Client: The target is a bacterial galactosyldiacylglycerol synthase, possibly just one domain of it.

Target sequence: MIVLTNKDTGIELGKITEAQLQFLVDQLEEESPTDTDYWLNRAELEILKENGADPELLALLEQGMGEAEDMEVSWARR

Starting antibody Fv, numbered sequentially along each chain: VH: QVQLVQSGAEVKKPGASVKVSCKAFGYNFLKYTIHWVRQAPGQGLEWVGWIHPKIGMTNYAQKFQGRVTMTRDTSISTAYMELSRLRSDDTAVYYCARRKLGKMHDIIWGQGTMVTVSS VL: DIQMTQSPSSVSASVGDRVTIACRASESISNRLNWYQQRPGKAPQLLIYAASNLESGVPSRFSGSGSGTDFTLTINSLQPEDFATYYCQQLHSTPFTFGGGTKLEIK

Modelled complex:
């Protein structure tokens, strides 16, 4: 089970699938395999959308950002 | 070896256009945004805009909207910035820099391209 | 647009000194601030990212602090290679604006 968390608030955004995680990793991971934290602002969220993020993943990220201009998101397996 | 190599210095007259290139080496060109930043002689850094190489999506600072066009050729891992209707206060060194989507670190800069606009 | 204000615009210091440079944002940017060093004739290089994180390969005498609108870069025990210009940049929202720079000169 893979869980996304908003690190700025500590609030769990929800569960994601392995395919959704692989999309995030492909888009956002640097060359270091241990970095599970991502900084997303609204422009970067729009880039993820244009790069083919599925609607359920986008909805979780959009909800997590809410009215904020950006957020830090992390993932973990549980 | 990750590096960005920019095209050579340009001298232009007012009213002309200039196109600066930025060729990427040693990394996946499609996974990093390319940002353009300029610096007039003796002055600070000014953000011009960015392009996402995979889809060609761009974002320009409002000051340059209508005069700047950012493009890329993914087959040769090269980004371009074209600035039109040049004026003397466009004289600057123009830098490209890569940034990974979702990250604030591991930023690599090109060597800069001097553009001189003289009447 | 978010305005970034750096102070001082220049500072003179000696090798071994401690120097503090300030950067203020016109609105909250949380921790979305980078610090760069630019040596004469060279491109900028990243020193500190996300307000307080040291970029790989950067000496530990550099440190950053702050959140919201007020940020500082501190250089402990200045070395000869540290005489350069320093810039902050916000990455909270486009345009990703820079501060005006702080030139650090040898006294």

Consultant: All the structures and binding effects here are predicted by computation rather than measured in a laboratory.

Client: With H: and L: marking the binder's heavy and light chains, and target residues left unprefixed, what do L:N31M and L:A50F do together?

Consultant: The variant ranks lower than the start, which remains the working design. Neither original residue, in CDR-L1 and CDR-L2 respectively, has a steady contact with the target, and the variant cannot be placed on it reliably. Larger hydrophobic side chains may crowd the edge of the interface, but the contacts do not show which substitution is responsible.

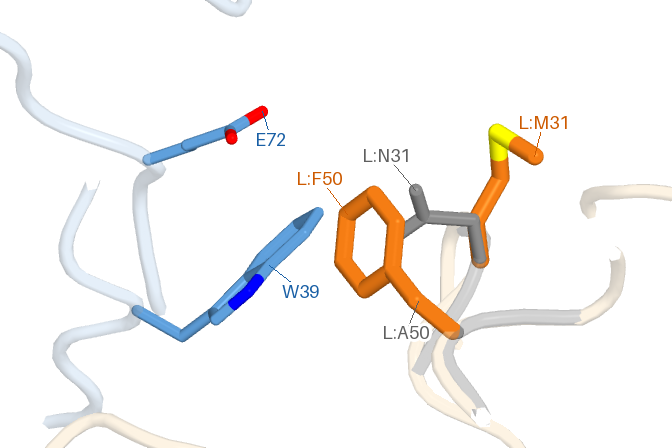
L:A50F and L:N31M are overlaid on the earlier pose near W39 and E72, with old side chains gray, new ones orange and target residues blue. Throughout, dashed lines are the polar contacts of just the one model drawn; the text goes by what most predictions agree on, which may be fewer bonds.

Client: What about L:H92D, in CDR-L3?

Consultant: The predicted effect is negative, so histidine stays. It rests against E69 and hydrogen-bonds to D70, whereas the aspartate variant has no dependable pose. Placing a negative charge beside two acidic residues probably trades a useful contact for repulsion.

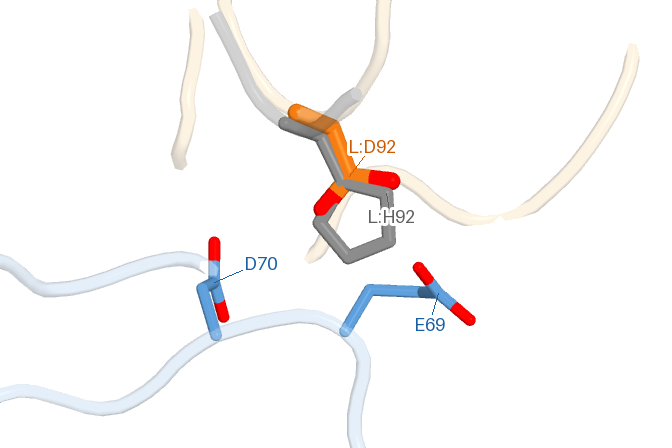
L:H92D is shown beside target residues E69 and D70.

Client: How does H:G102Y fare in CDR-H3?

Consultant: It is less likely to bind, by the model, and is set aside. The glycine backbone hydrogen-bonds to the backbone of W39 and also to E44. Such a close approach probably leaves little room for a tyrosine ring, although the variant's placement is too uncertain to show a clash.

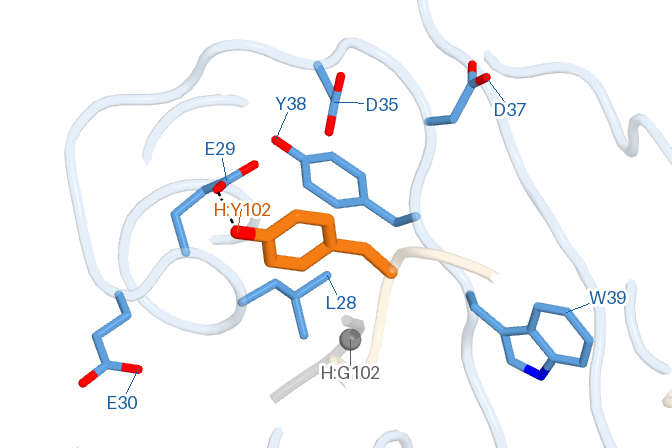
H:G102Y appears with target residues including L28, Y38 and W39.

Client: Suppose two lysines become arginines, with H:K31R and H:K103R?

Consultant: That variant ranks far lower, and neither substitution is kept. In CDR-H1, H:K31 hydrogen-bonds to the D26 backbone. In CDR-H3, H:K103 lies against E30 and Y38, forms a salt bridge with D35 and bonds to the D37 backbone. Arginine preserves the charge, so its broader tip may be the difficulty. With no reliable pose and both changed at once, neither can be singled out.

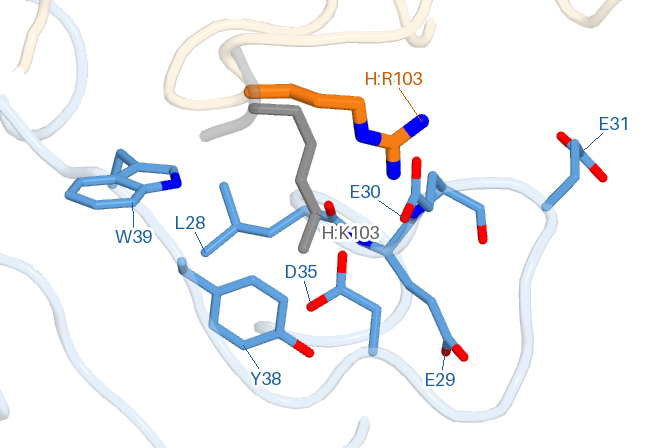
H:K103R is overlaid on the earlier pose near target residues E30, D35 and Y38.

Client: And L:R32H, in CDR-L1?

Consultant: The predicted effect is strongly negative, leaving the working design unchanged. L:R32 forms salt bridges with D8 and D70 while lying against W39 and D70. Histidine is shorter and mostly neutral, so it plausibly cannot bridge those acids. No convincing bound arrangement emerges for it.

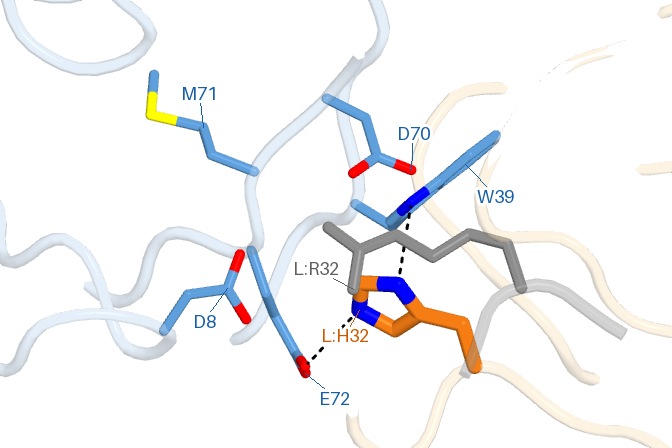
L:R32H is shown among target residues D8, W39 and D70.

Client: What happens with H:K103H and L:R32F together?

Consultant: This variant ranks higher and becomes the working design. H:H103 keeps the contact with Y38 and hydrogen-bonds to the L28 backbone, in place of the lysine's links to E30, D35 and D37. L:F32 gives up the salt bridges but sits against W39, L40, D70 and M71. Elsewhere, L:S30 gains a hydrogen bond to D70, and the L:L91 backbone gains one to N41. The new packing and bonds may outweigh the lost charge pairs, but this comparison cannot tell whether both substitutions help.

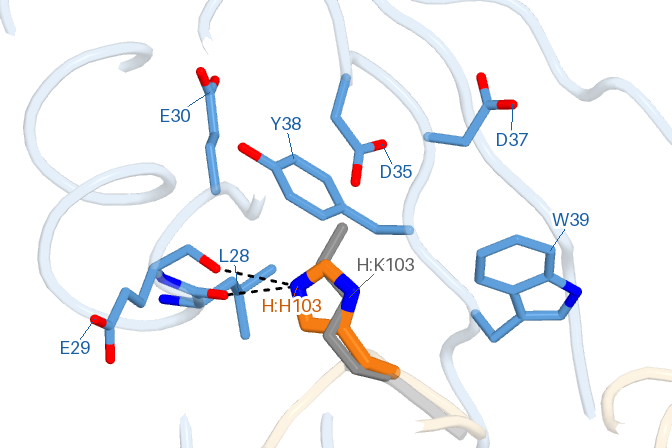
H:K103H appears with target residues including L28, D35 and Y38.

Client: How does L:H92Y do on that background?

Consultant: By the model, it is much less likely to bind, so L:H92 is retained. The histidine now touches both E69 and D70 and still hydrogen-bonds to D70. Tyrosine yields no trustworthy pose. Since aspartate also ranks lower, the position may depend on histidine's particular size and hydrogen-bonding geometry.

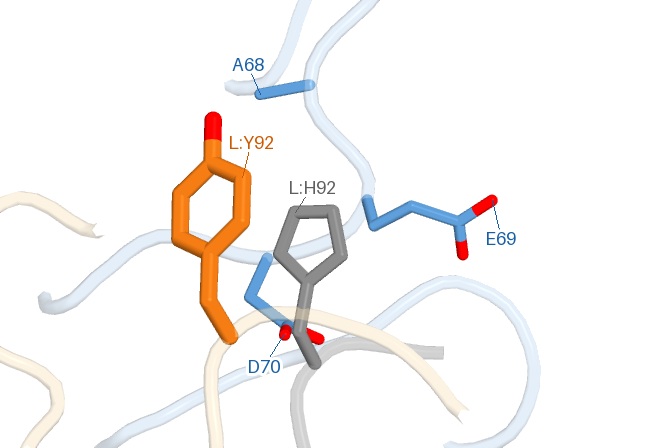
L:H92Y is drawn beside target residues A68, E69 and D70.

Client: What does H:H52Y do in CDR-H2?

Consultant: Its predicted effect is positive, and it joins the working design. Histidine touches only I47, in a target helix. Tyrosine keeps that contact and extends to N51, both resting against it and forming a hydrogen bond. The longer aromatic side chain seems to cover this helical surface better.

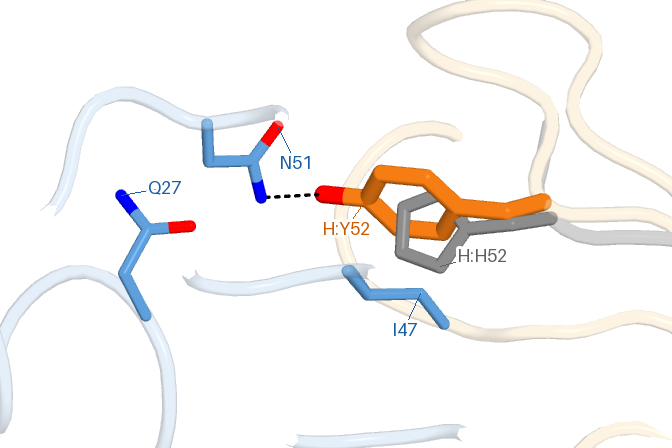
H:H52Y is shown with target residues Q27, I47 and N51.

Client: What about combining H:G102H with L:F32Q?

Consultant: The pair ranks far lower and is dropped. Its position on the target is unresolved, but the glycine's backbone bonds to W39 and E44 are at stake, as is the phenylalanine's packing against W39, L40, D70 and M71. Crowding would fit the earlier H:G102Y result, though losing the light-chain ring could matter too.

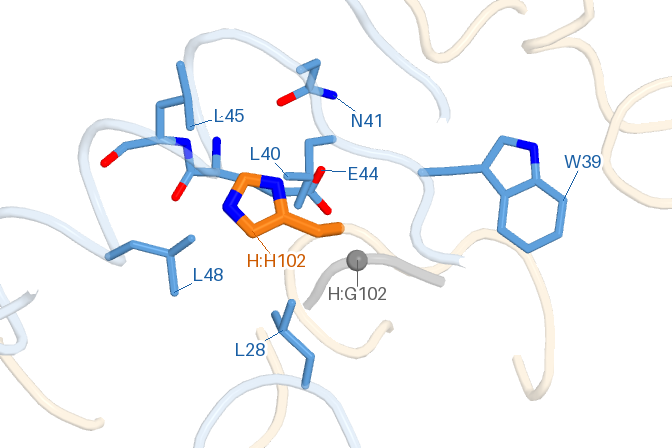
H:G102H is overlaid on the earlier pose near target residues W39, L40 and E44.

Client: And H:T33F, in CDR-H1?

Consultant: The model makes this variant more likely to bind, and it becomes the working design. Threonine only grazes I47, while phenylalanine lies against both E44 and I47, probably filling spare room along the helix. Its neighbors adjust: H:K54 gains contact with N51, H:W50 loses I47, and H:Y52 loses both its packing and its hydrogen bond with N51. A design can therefore rank higher while giving up a hydrogen bond.

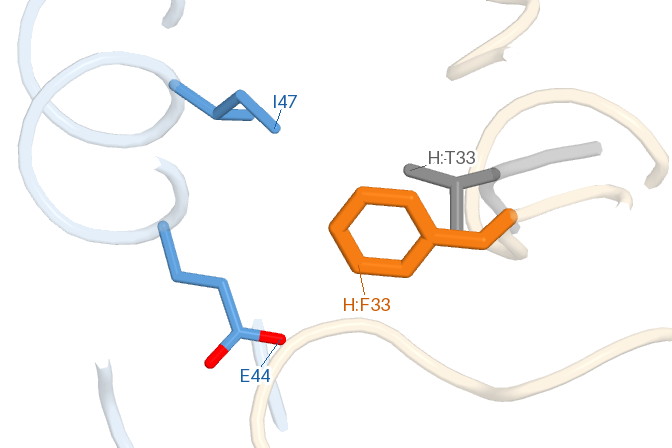
H:T33F appears beside target residues E44 and I47.

Client: How does H:Y52M compare?

Consultant: It ranks lower, so tyrosine stays. Methionine still touches I47, and H:I55 gains a contact there too, so the contacts do not explain the drop. A rigid ring may simply hold its place better than a flexible chain.

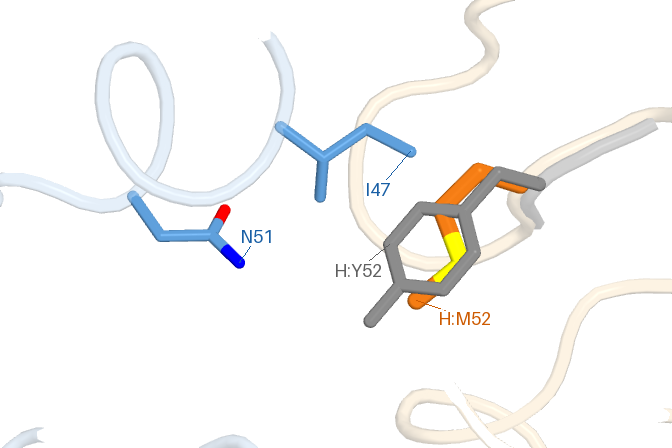
H:Y52M is shown with target residues I47 and N51.

Client: What if H:Y52F comes with H:Y27A?

Consultant: The predicted effect is about neutral, and the working design stands. Phenylalanine keeps the I47 contact, while alanine in CDR-H1 loses only a glancing touch on E30. H:I55 picks up I47, and H:K100 loses contact with E29. This suggests that the ring of H:Y52 matters more than its hydroxyl here, although the two substitutions could offset each other.

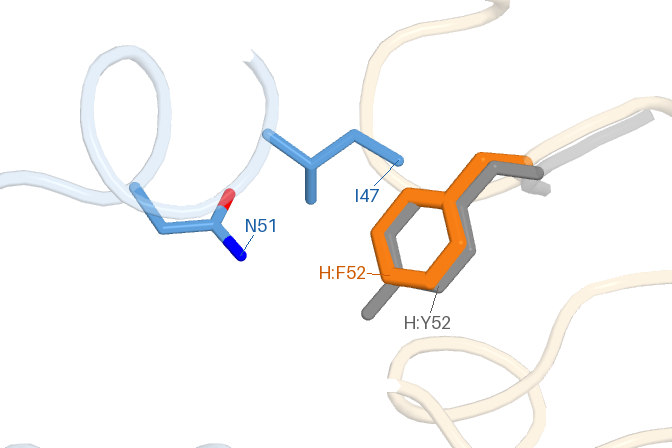
H:Y52F is drawn near target residues I47 and N51.

Client: What is the effect of H:M104D, in CDR-H3?

Consultant: It is strongly negative in the prediction, so methionine is kept. H:M104 lies against W39, whereas aspartate makes no lasting target contact. L:N31 also loses the hydrogen bonds it has in the working design to W39 and E72, and L:F32 loses M71. New contacts from H:H103 to E30 and from H:I55 to I47 do not compensate. The likely cost is uncovering the tryptophan while bringing negative charge to an acidic surface.

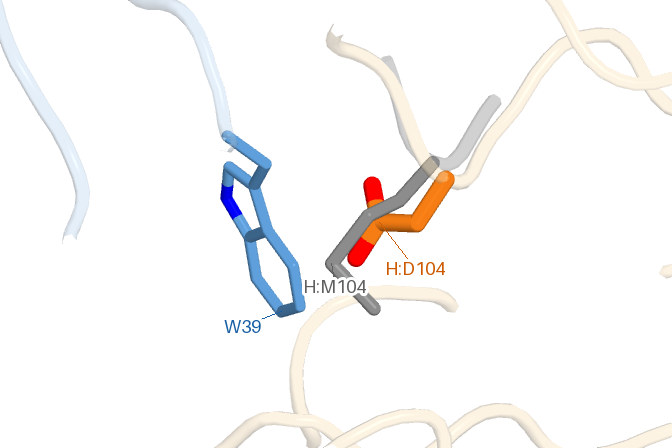
H:M104D appears next to target residue W39.

Client: And L:F32R, which puts the starting residue back?

Consultant: It ranks higher and is carried forward. Phenylalanine here touches W39, D70 and M71. Arginine keeps W39 and D70 and restores the salt bridges to D8 and D70. H:R99 and L:L91 gain contact with W39, while L:N31 and L:A50 lose theirs and L:H92 stops packing against D70. Arginine seems to suit a tryptophan flanked by acids. This also hints that H:K103H drove the earlier paired gain, though the background has since changed.

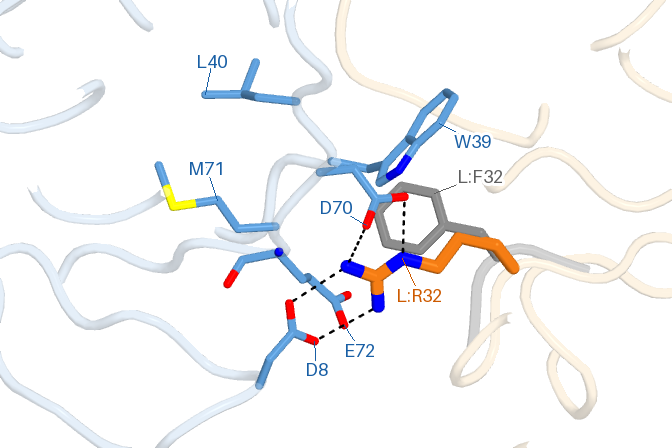
L:F32R is shown among target residues D8, W39, D70 and M71.

Client: What does H:K31M do?

Consultant: It is about as likely to bind, by the model, so lysine remains. The hydrogen bond to the D26 backbone gives way to packing against Q27. H:Y32 and H:K100 lose their contacts with E30, while H:H105 gains a hydrogen bond to it and H:I55 reaches I47. These exchanges appear to balance.

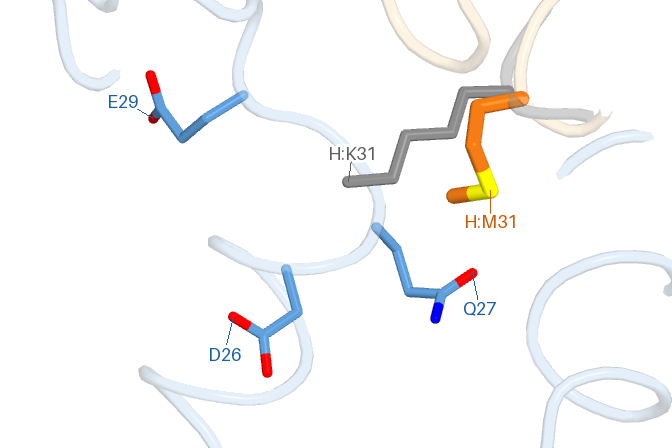
H:K31M is drawn with target residues D26, Q27 and E29.

Client: How about H:D106G, in CDR-H3?

Consultant: The ranking is essentially unchanged, and the substitution is not adopted. Neither residue touches the target consistently, which may explain the tolerance. H:H103 gains packing against D35 without any clear benefit.

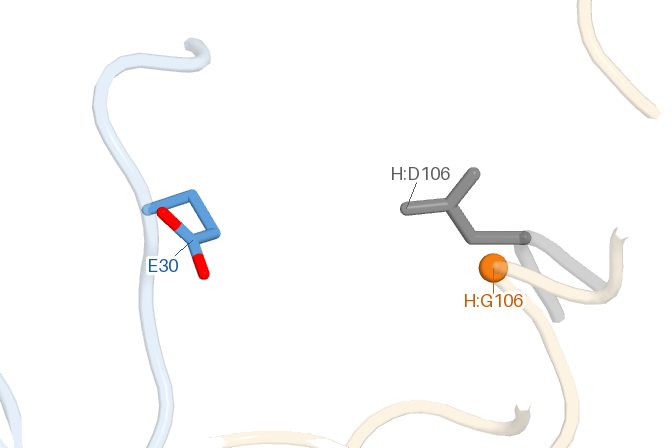
H:D106G is shown with target residue E30.

Client: Which design is best overall?

Consultant: The working design carrying H:T33F, H:H52Y and H:K103H, with L:R32 as at the start. It ranks far higher than the starting design, and its interface is predicted with confidence.

Its sequence is: VH: QVQLVQSGAEVKKPGASVKVSCKAFGYNFLKYFIHWVRQAPGQGLEWVGWIYPKIGMTNYAQKFQGRVTMTRDTSISTAYMELSRLRSDDTAVYYCARRKLGHMHDIIWGQGTMVTVSS VL: DIQMTQSPSSVSASVGDRVTIACRASESISNRLNWYQQRPGKAPQLLIYAASNLESGVPSRFSGSGSGTDFTLTINSLQPEDFATYYCQQLHSTPFTFGGGTKLEIK

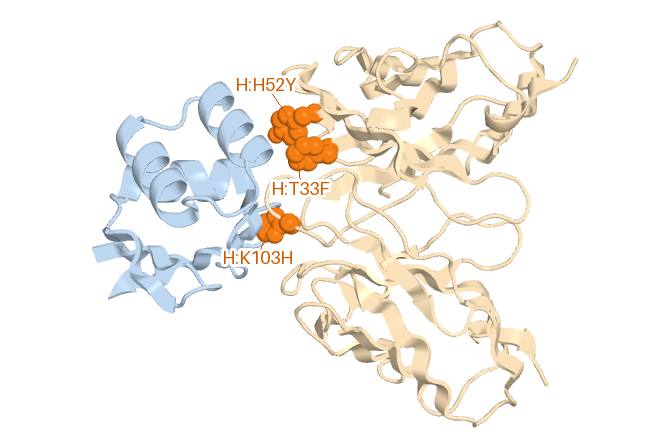
The whole final complex shows the target in pale blue and the binder in pale orange, with side chains that differ from the start as orange spheres.

Client: What does this target want from a binder?

Consultant: The predictions favor hydrophobic cover for I47 and W39, with positive or hydrogen-bonding side chains for the surrounding acids. Around I47, that means aromatic rings at H:F33 and H:Y52, alongside H:M57 and H:L101. Against W39, it means nonpolar H:M104, supported by L:L91.

For the acids, the favored design pairs L:R32 with D8 and D70, and H:R99 with E44. Histidines supply compact hydrogen-bonding groups, with L:H92 reaching D70 and H:H103 reaching D35 and the L28 backbone. H:G102 appears to need glycine's small size to bring its backbone up to W39 and E44. The roles of H:M57, H:R99, H:L101 and L:L91 rest on modelled contacts alone, since no variant changes them.

The predictions argue against aspartate in place of H:M104 or L:H92, tyrosine in place of L:H92, bulk at H:G102, histidine in place of L:R32 and methionine in place of H:Y52. They also disfavor two pairs, H:K31R with H:K103R and L:N31M with L:A50F, so preserving charge or adding hydrophobic bulk is not enough by itself. H:K31 tolerates methionine and H:D106 tolerates glycine, with no predicted gain from either.